The starting design is a minibinder of 83 residues that lies against its target, a ferredoxin from Cytophagales, mainly through two helices.

Target: MGKDLTKVDKVILMCSGYTCTKKGSEEHILALRACIKDNALEDKVHTIKTLCMGQCESGPTLQVYPEGIWYKEMTIERAKSVITSHVMKGQLLDNILFKEGDAVMHPAEDLSSKTKK

Starting design: DSERYAELQRAQFKVLRAIRRVKSKELFILAIIFLEKLERYQDLRQQGASKSALRRAFRAAMRAYRNIERWFEDNGINFDPFS

Computed backbone of the complex, before any changes:
């Protein structure tokens, strides 16, 4: 896809490790991509399947970067909601595994505060 | 093989931590390129691709990773101050 990456604001990552794949992560990425297209967000939101992200027991997982928000126990409907609620409305879903702040810490909990914003 | 996968997995976490910490469109684009190479590597693994195809995909991912390392060097920023 000769996409112009300079226009991309967010990358959404779906774990494609063995356990997450067995739990249906491939169907979630297809639903996510269709929802992005249906809402004309293809230029701003990019999706990538990743290597195992190390959270298999909470899987399938989905991450939104550069925000660093990790979602657990994904479903097709939750994948669509990441687009329609989180991306489009700024309203986070309730299945957060990690986020920067005072909640359960993401793998980058040692992140420098100087780069926040 | 499992050693290559583990190396790429560690690189994946380092890059994700970096784009969380350092705000730069250029770095963000380099990270996406790297992550796309990782996606290709994983796809080939899951398809049962040949050892040579996997080595080529591994090398492509590592080249993209080294471009990120070079970006940090060129900008005088510590790539991985936490590990």
């Amino acid at each position: 896809m000769g996409k112009d990456l300079t226009k991309v604001d967010k990358v959404i990552l779906m774990c494609s490790g063995y356990t997450c794949t067995k739990k249906g992560s491939e169907e979630h990425i297809l639903a996510l991509r269709a929802c992005i297209k249906d809402n004309a967000l293809e230029d701003k939101v990019h999706t990538i399947k990743t290597l195992c992200m190390g959270q298999c027991e909470s899987g399938p997982t989905l991450q939104v970067y550069p925000e660093g928000i990790w979602y657990k126990e994904m479903t097709i409907e939750r994948a669509k909601s990441v687009i329609t609620s989180h991306v489009m409305k700024g309203q986070l879903l309730d299945n957060i595994l990690f986020k920067e702040g005072d909640a359960v810490m993401h793998p980058a909990e040692d992140l420098s505060s100087k780069t926040k914003k | 093989d499992s050693e290559r996968y583990a190396e790429l997995q560690r690189a994946q976490f380092k890059v994700l931590r970096a784009i969380r910490r350092v705000k730069s469109k250029e770095l963000f684009i380099l990270a996406i390129i790297f992550l796309e190479k990782l996606e290709r590597y994983q796809d080939l693994r899951q398809q049962g691709a040949s050892k040579s195809a996997l080595r080529r995909a591994f090398r492509a991912a590592m080249r993209a990773y080294r471009n990120i390392e070079r970006w940090f060097e060129d900008n005088g920023i510590n790539f991985d101050p936490f590990s």

On binder helix 1, Y5, Q9 and Q12 hydrogen-bond to the backbone of the target's L51–C52 loop. Binder F13, L16 and I19 cover a hydrophobic patch formed by target L13, M53 and Y65, and binder R20 forms a salt bridge with target E100. On helix 2, F28, I29 and I32 rest against the target's N-terminal stretch, while E36, E39 and D43 meet target H46, R33 and K49, respectively.

Nothing here was measured: every structure and every effect on binding is computed. Each design edits the working design, the best so far, and is compared with it. Edits always name binder residues.

## Design 1

Does the K23→W variant bind the target more tightly than the working design?

Prediction: No, binding is essentially unchanged. The loop lysine has no stable partner, whereas tryptophan lies against target P66. Aromatic rings suit proline, but this contact seems to add little, and the edit is not kept.

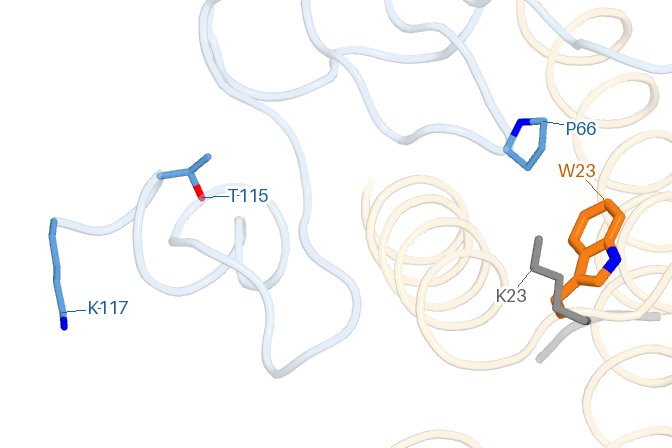
K23→W near target P66, with the old side chain gray, the new one orange and target residues blue. Throughout, dashed lines are the polar contacts of just the one model drawn; the description keeps to bonds found in a majority of the models.

## Design 2

What does R17→K do to the binder's affinity for the target?

Prediction: Nothing meaningful; affinity holds steady. Arginine at this helix 1 position makes no lasting contact. Lysine keeps the charge and reaches target M105, without evident benefit, so R17 stays.

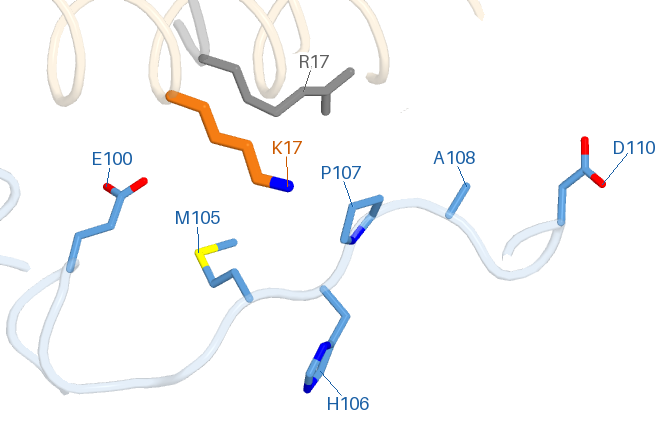
R17→K with target E100, M105 and H106.

## Design 3

Is K25→R positive, negative or null for affinity?

Prediction: Null, most likely. On helix 2, lysine hydrogen-bonds to the backbone of target T6 and V8. Arginine gives up the T6 bond and gains a salt bridge with target D9, apparently an even trade. K25 stays.

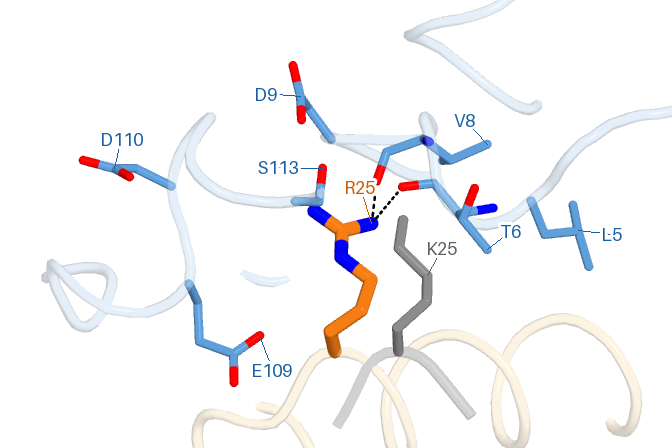
K25→R with target T6, V8 and D9.

## Design 4

Does Q12→W/E36→I tighten binding to the target?

Prediction: No; binding is weaker. Tryptophan packs against target L13, T50 and M53 but loses glutamine's hydrogen bond to the L51 backbone. Isoleucine touches target H46 but cannot hydrogen-bond to it as glutamate does. The binder shifts, and its Y5 and Q9 lose their bonds to target C52. Greasy contact seems a poor substitute for these polar links, though neither edit can be blamed alone. Both are dropped.

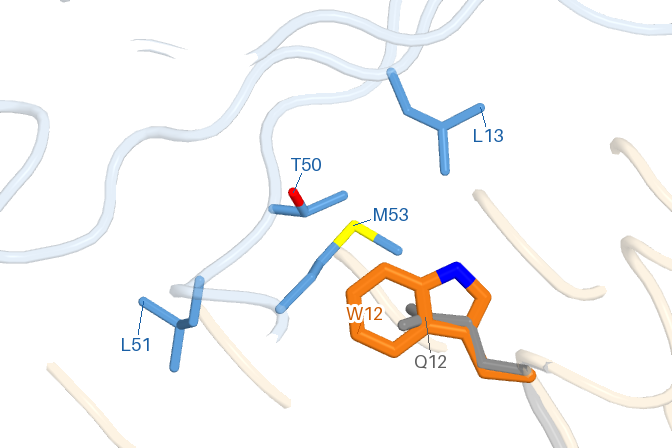
Q12→W with target L13, T50, L51 and M53, the old binder laid onto the new pose.

## Design 5

How does L16→M affect affinity?

Prediction: Affinity holds steady. Methionine, similarly sized and also hydrophobic, meets the same target residues as leucine: L13, M53 and Y65. The patch appears to accept either, and L16 stays.

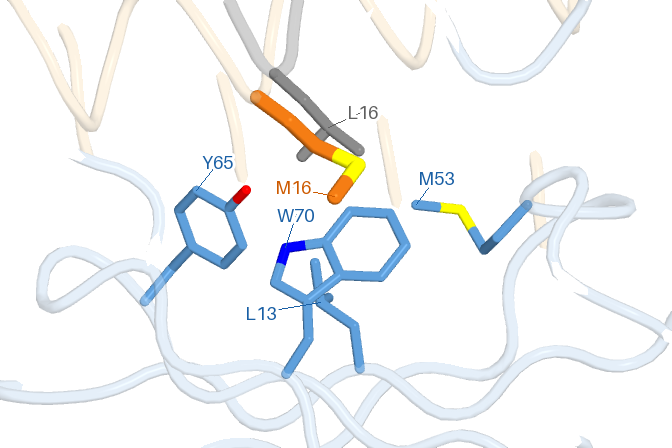
L16→M with target L13, M53 and Y65.

## Design 6

Would you rate F82→M positive, negative or null for affinity?

Prediction: Null, most likely. Neither side chain at this position in the binder's tail holds on to the target, which probably explains the indifference. F82 stays.

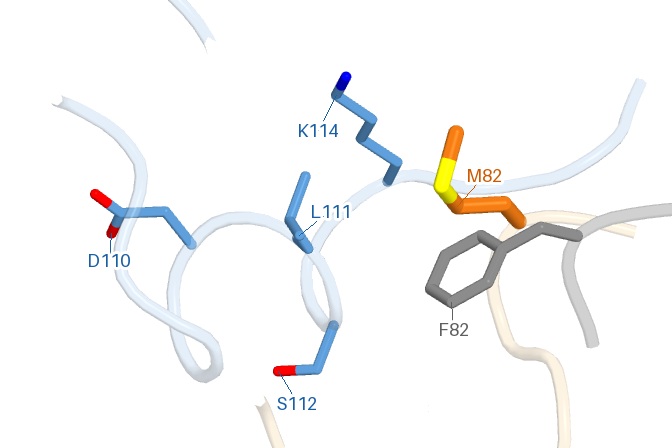
F82→M near target D110, L111 and K114.

## Design 7

Does the Q9→H/L35→R variant bind more tightly than the working design?

Prediction: No; binding is far weaker. Histidine keeps glutamine's bond to the target C52 backbone and adds contact with A108 and L111. Arginine, replacing a leucine that rests on target I48, lies against both I48 and L13. The binder shifts, its Y5 loses the C52 bond, and its L16 leaves target L13 and M53. Placing a charge against hydrophobic residues is a plausible cause, but the edits are not separated. Both are dropped.

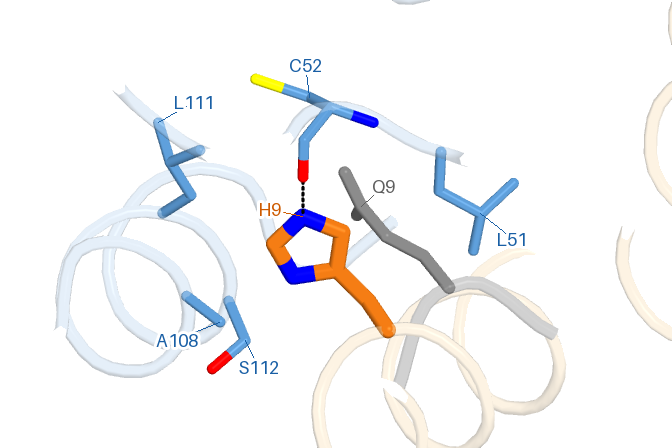
Q9→H with target C52, A108 and L111.

## Design 8

What does E36→I/E39→L do to affinity?

Prediction: It lowers it sharply. Isoleucine loses the hydrogen bond to target H46 and only grazes the surface. Leucine still covers target I48 and K49, but forfeits E39's salt bridge with R33 and its bond to the K49 backbone. Binder Q42 also loses its backbone bond to target S16. This basic stretch of the target seems to need acidic partners, and both glutamates stay.

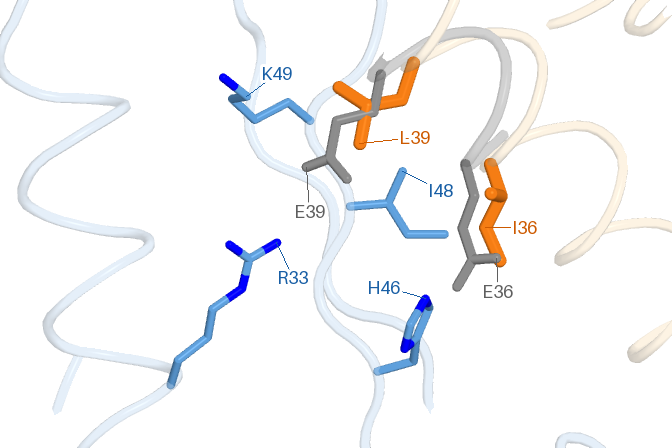
E36→I/E39→L with target R33, H46, I48 and K49.

## Design 9

Is L8→K/R21→F positive, negative or null for affinity?

Prediction: Null, most likely. Lysine settles against target L51, which leucine only brushes. Phenylalanine lies along target E100, G101 and D102, whereas arginine just skims L111. Binder R20 also comes near the like-charged target K99, which may offset the added packing. Neither edit is kept.

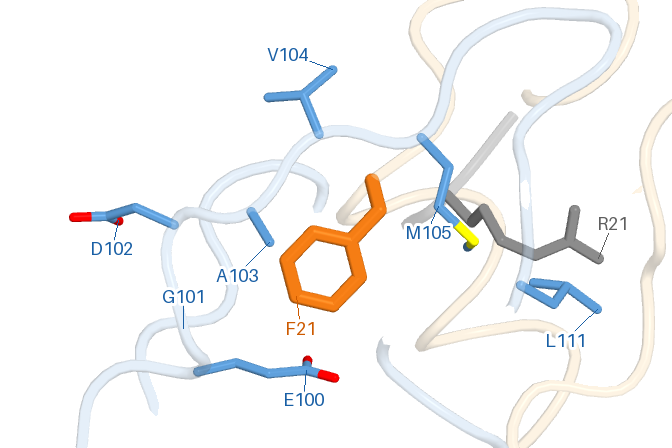
R21→F with target E100, G101, D102 and L111.

## Design 10

Does R17→M make the binder hold the target more tightly?

Prediction: No, binding is essentially unchanged. Methionine finds target V104, where arginine has no regular partner. Meanwhile, binder F13 trades target M53 for V104 and H106, and binder R20 stops packing against target E100. Gains and losses may cancel, and R17 stays.

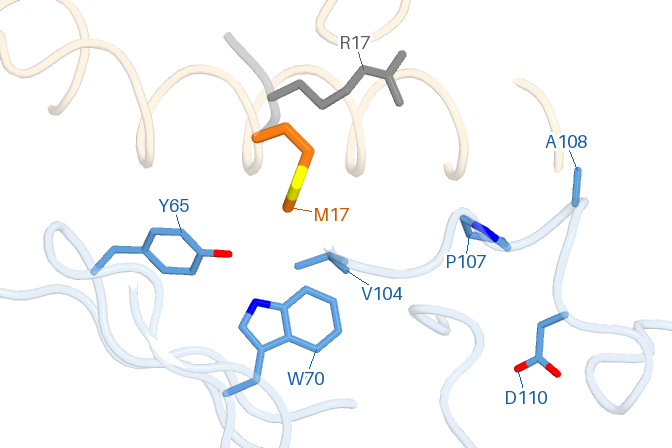
R17→M with target W70, V104 and P107.

## Design 11

What does P81→Q do to the binder's affinity?

Prediction: It raises it. Neither proline nor glutamine at this tail position touches the target consistently. Binder I32 gains contact with target H46, but it also does so in designs 5 and 9 without benefit, so the contacts do not explain the gain. Removing proline may give the tail useful freedom. P81→Q enters the working design.

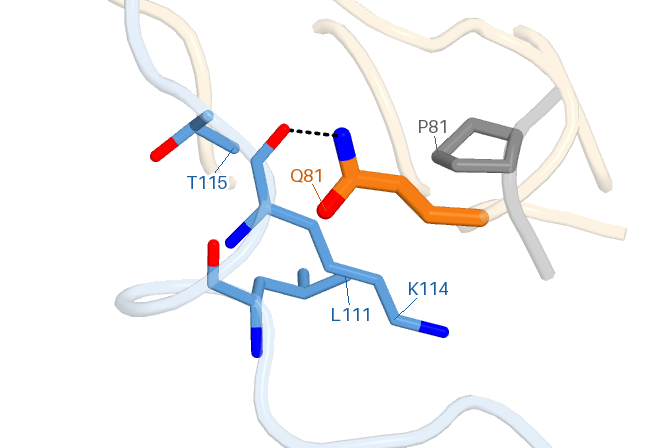
P81→Q near target L111, K114 and T115.

## Design 12

Would you rate L38→H/E39→L positive, negative or null for affinity?

Prediction: Strongly negative, most likely. The more polar histidine loses leucine's contact with target L51. Leucine at 39 again gives up the links to target R33 and the K49 backbone. On helix 1, Y5 and Q9 also let go of target C52. E39→L is shared with design 8, which casts suspicion on it without isolating it. Both edits are dropped.

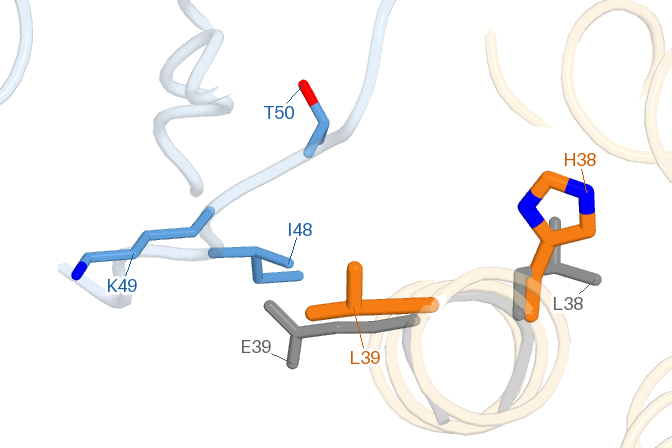
L38→H/E39→L with target I48, K49 and T50, the old binder laid onto the new pose.

## Design 13

Does the L16→F variant bind more tightly than the working design?

Prediction: No; binding is weaker. Phenylalanine keeps leucine's contacts with target L13, M53 and Y65 and adds T50. However, binder Q12 comes off target M53, though it gains a bond to C52, and binder E36 comes off target I48. Since methionine is tolerated here, the rigid, bulkier ring may crowd the patch. L16 stays.

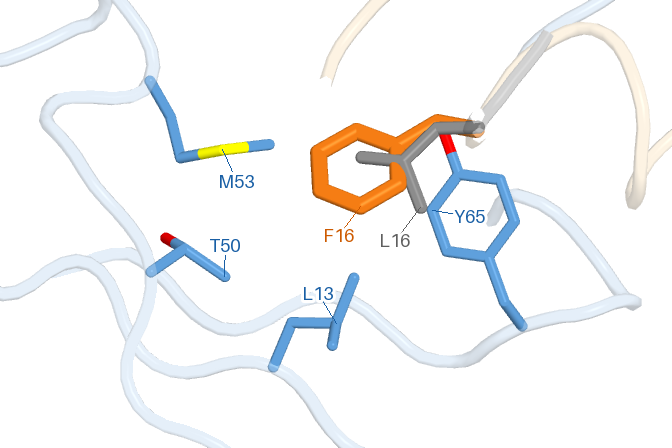
L16→F with target L13, T50, M53 and Y65.

## Design 14

How does F13→M/L16→A affect affinity?

Prediction: It raises it. Methionine keeps phenylalanine's contacts with target M53 and W70, while alanine retains only Y65 from leucine's patch. Binder Q12 gains a bond to the target C52 backbone, and binder R20 gains one to the G101 backbone, plus a salt bridge with D102. Slimmer side chains may let helix 1 seat better, though the credit belongs to the pair. Both edits join P81→Q in the working design.

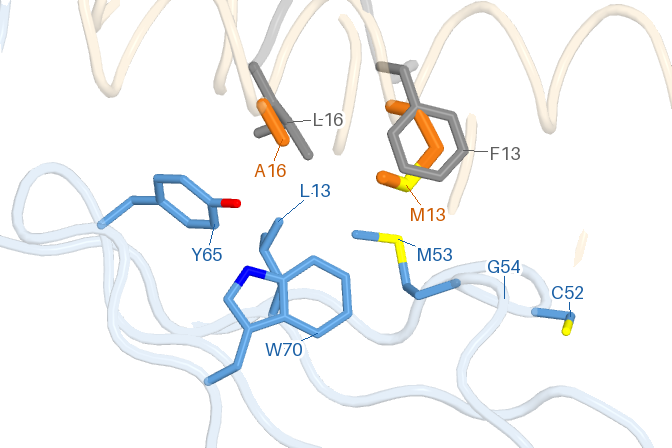
F13→M/L16→A with target L13, M53, Y65 and W70.

## Design 15

Is R20→H/F28→L positive, negative or null for affinity?

Prediction: Null, most likely. Histidine keeps backbone bonds to target P66, E67 and G101, losing the D102 salt bridge but also the nearby like charge of K99. Leucine only skims target V8, V11 and P66, where phenylalanine packs broadly. The contacts do not explain why this costs so little. Neither edit is kept.

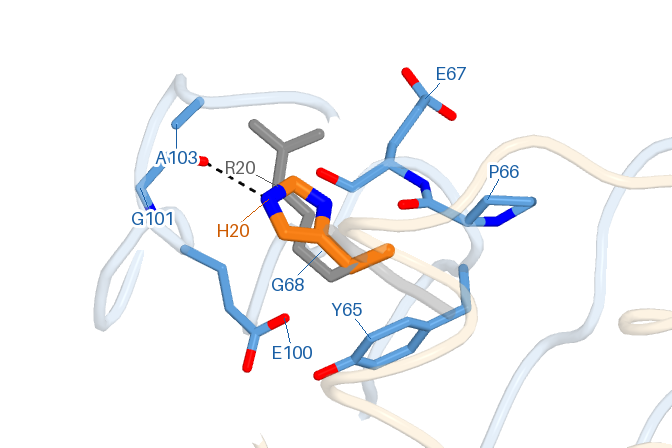
R20→H with target Y65, P66, E67, E100 and G101.

## Design 16

Does N75→Q tighten binding to the target?

Prediction: No, binding is essentially unchanged. Both amides, on helix 3, make only glancing contact with target P107 and L111. Binder Q81 loses a contact it has by now made with target M105, at no evident cost. N75 stays.

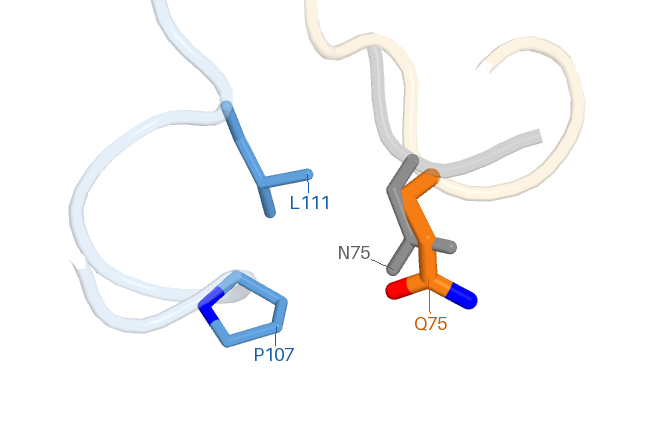
N75→Q with target P107 and L111.

## Design 17

What does A16→L/E39→K do to affinity?

Prediction: It lowers it. Leucine regains target L13 and M53, but binder Q12 loses its C52 bond. Lysine touches only target I48, giving up glutamate's links to R33 and K49, and its positive charge probably suits those neighbors poorly. Either the restored bulk or the reversed charge could be responsible. Both edits are dropped.

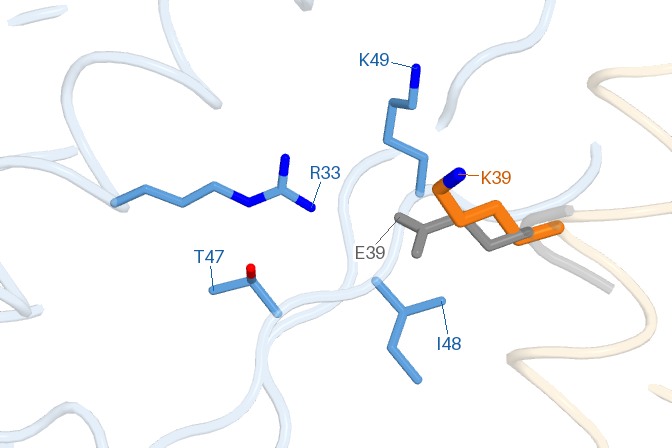
E39→K with target R33, I48 and K49.

## Design 18

Would you rate I77→V positive, negative or null for affinity?

Prediction: Null, most likely. This loop isoleucine rests on target M105 and P107, while the shorter valine hardly reaches M105 and A108. That packing seems peripheral, and I77 stays.

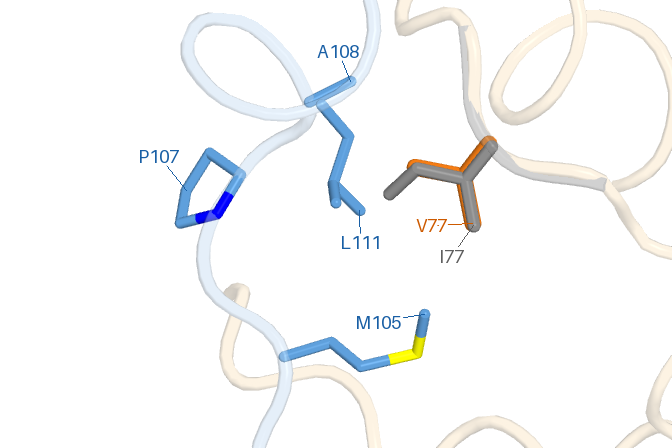
I77→V with target M105, P107 and A108.

## Design 19

Does the R20→G/E36→D variant bind more tightly than the working design?

Prediction: No, binding is essentially unchanged. Glycine abandons arginine's network with the target's P66–G68 and E100–D102 loops. Aspartate loses contact with target I48 but keeps the charge and the hydrogen bond to H46. As in design 15, R20 appears less important than its contacts suggest. Neither edit is kept.

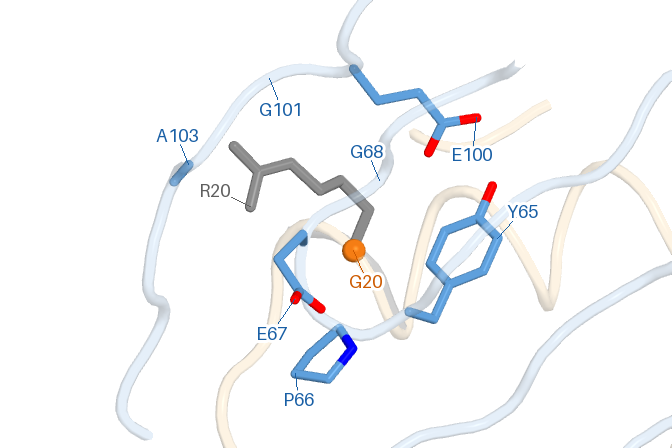
R20→G with target Y65, P66, E67, E100 and G101.

## What the target wants

The best design overall is design 14, carrying F13→M/L16→A/P81→Q. It is predicted to bind far better than the starting design, with a confidently modelled interface.

Final design: DSERYAELQRAQMKVARAIRRVKSKELFILAIIFLEKLERYQDLRQQGASKSALRRAFRAAMRAYRNIERWFEDNGINFDQFS

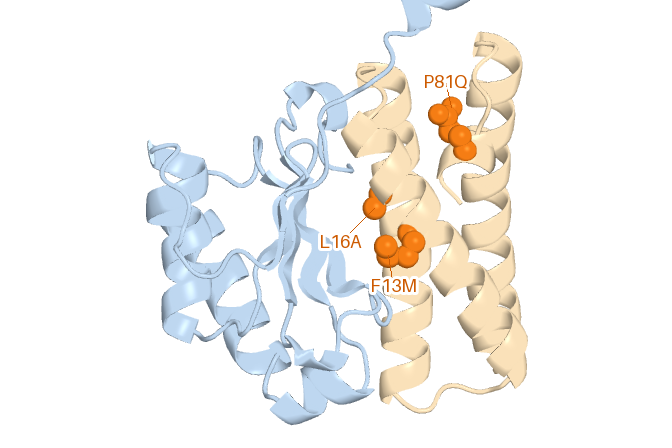
The final complex, with the target pale blue, the binder pale orange and the side chains that differ from the start as orange spheres.

On helix 1, the predictions favor keeping Y5, Q9 and Q12 as hydrogen-bonding partners for the target's L51–C52 backbone. Beside them, they favor modest hydrophobic side chains over target M53, Y65 and W70: methionine at binder position 13 together with alanine at 16. Phenylalanine at 16 is disfavored.

On helix 2, they favor leucines at 35 and 38 against target I48 and L51, an acid at 36 for target H46, and glutamate at 39 for target R33 and K49. They argue against charged or polar replacements for those leucines, and against hydrophobic or basic replacements for the acids, although all of these come from paired edits.

In the tail, the predictions favor glutamine over proline at 81, for reasons the contacts leave open. The substitutions tried at binder positions 8, 17, 20, 21, 23, 25, 28, 75, 77 and 82 barely change predicted affinity. Overall, the predictions favor preserving the central polar links and avoiding excess bulk over simply adding contacts.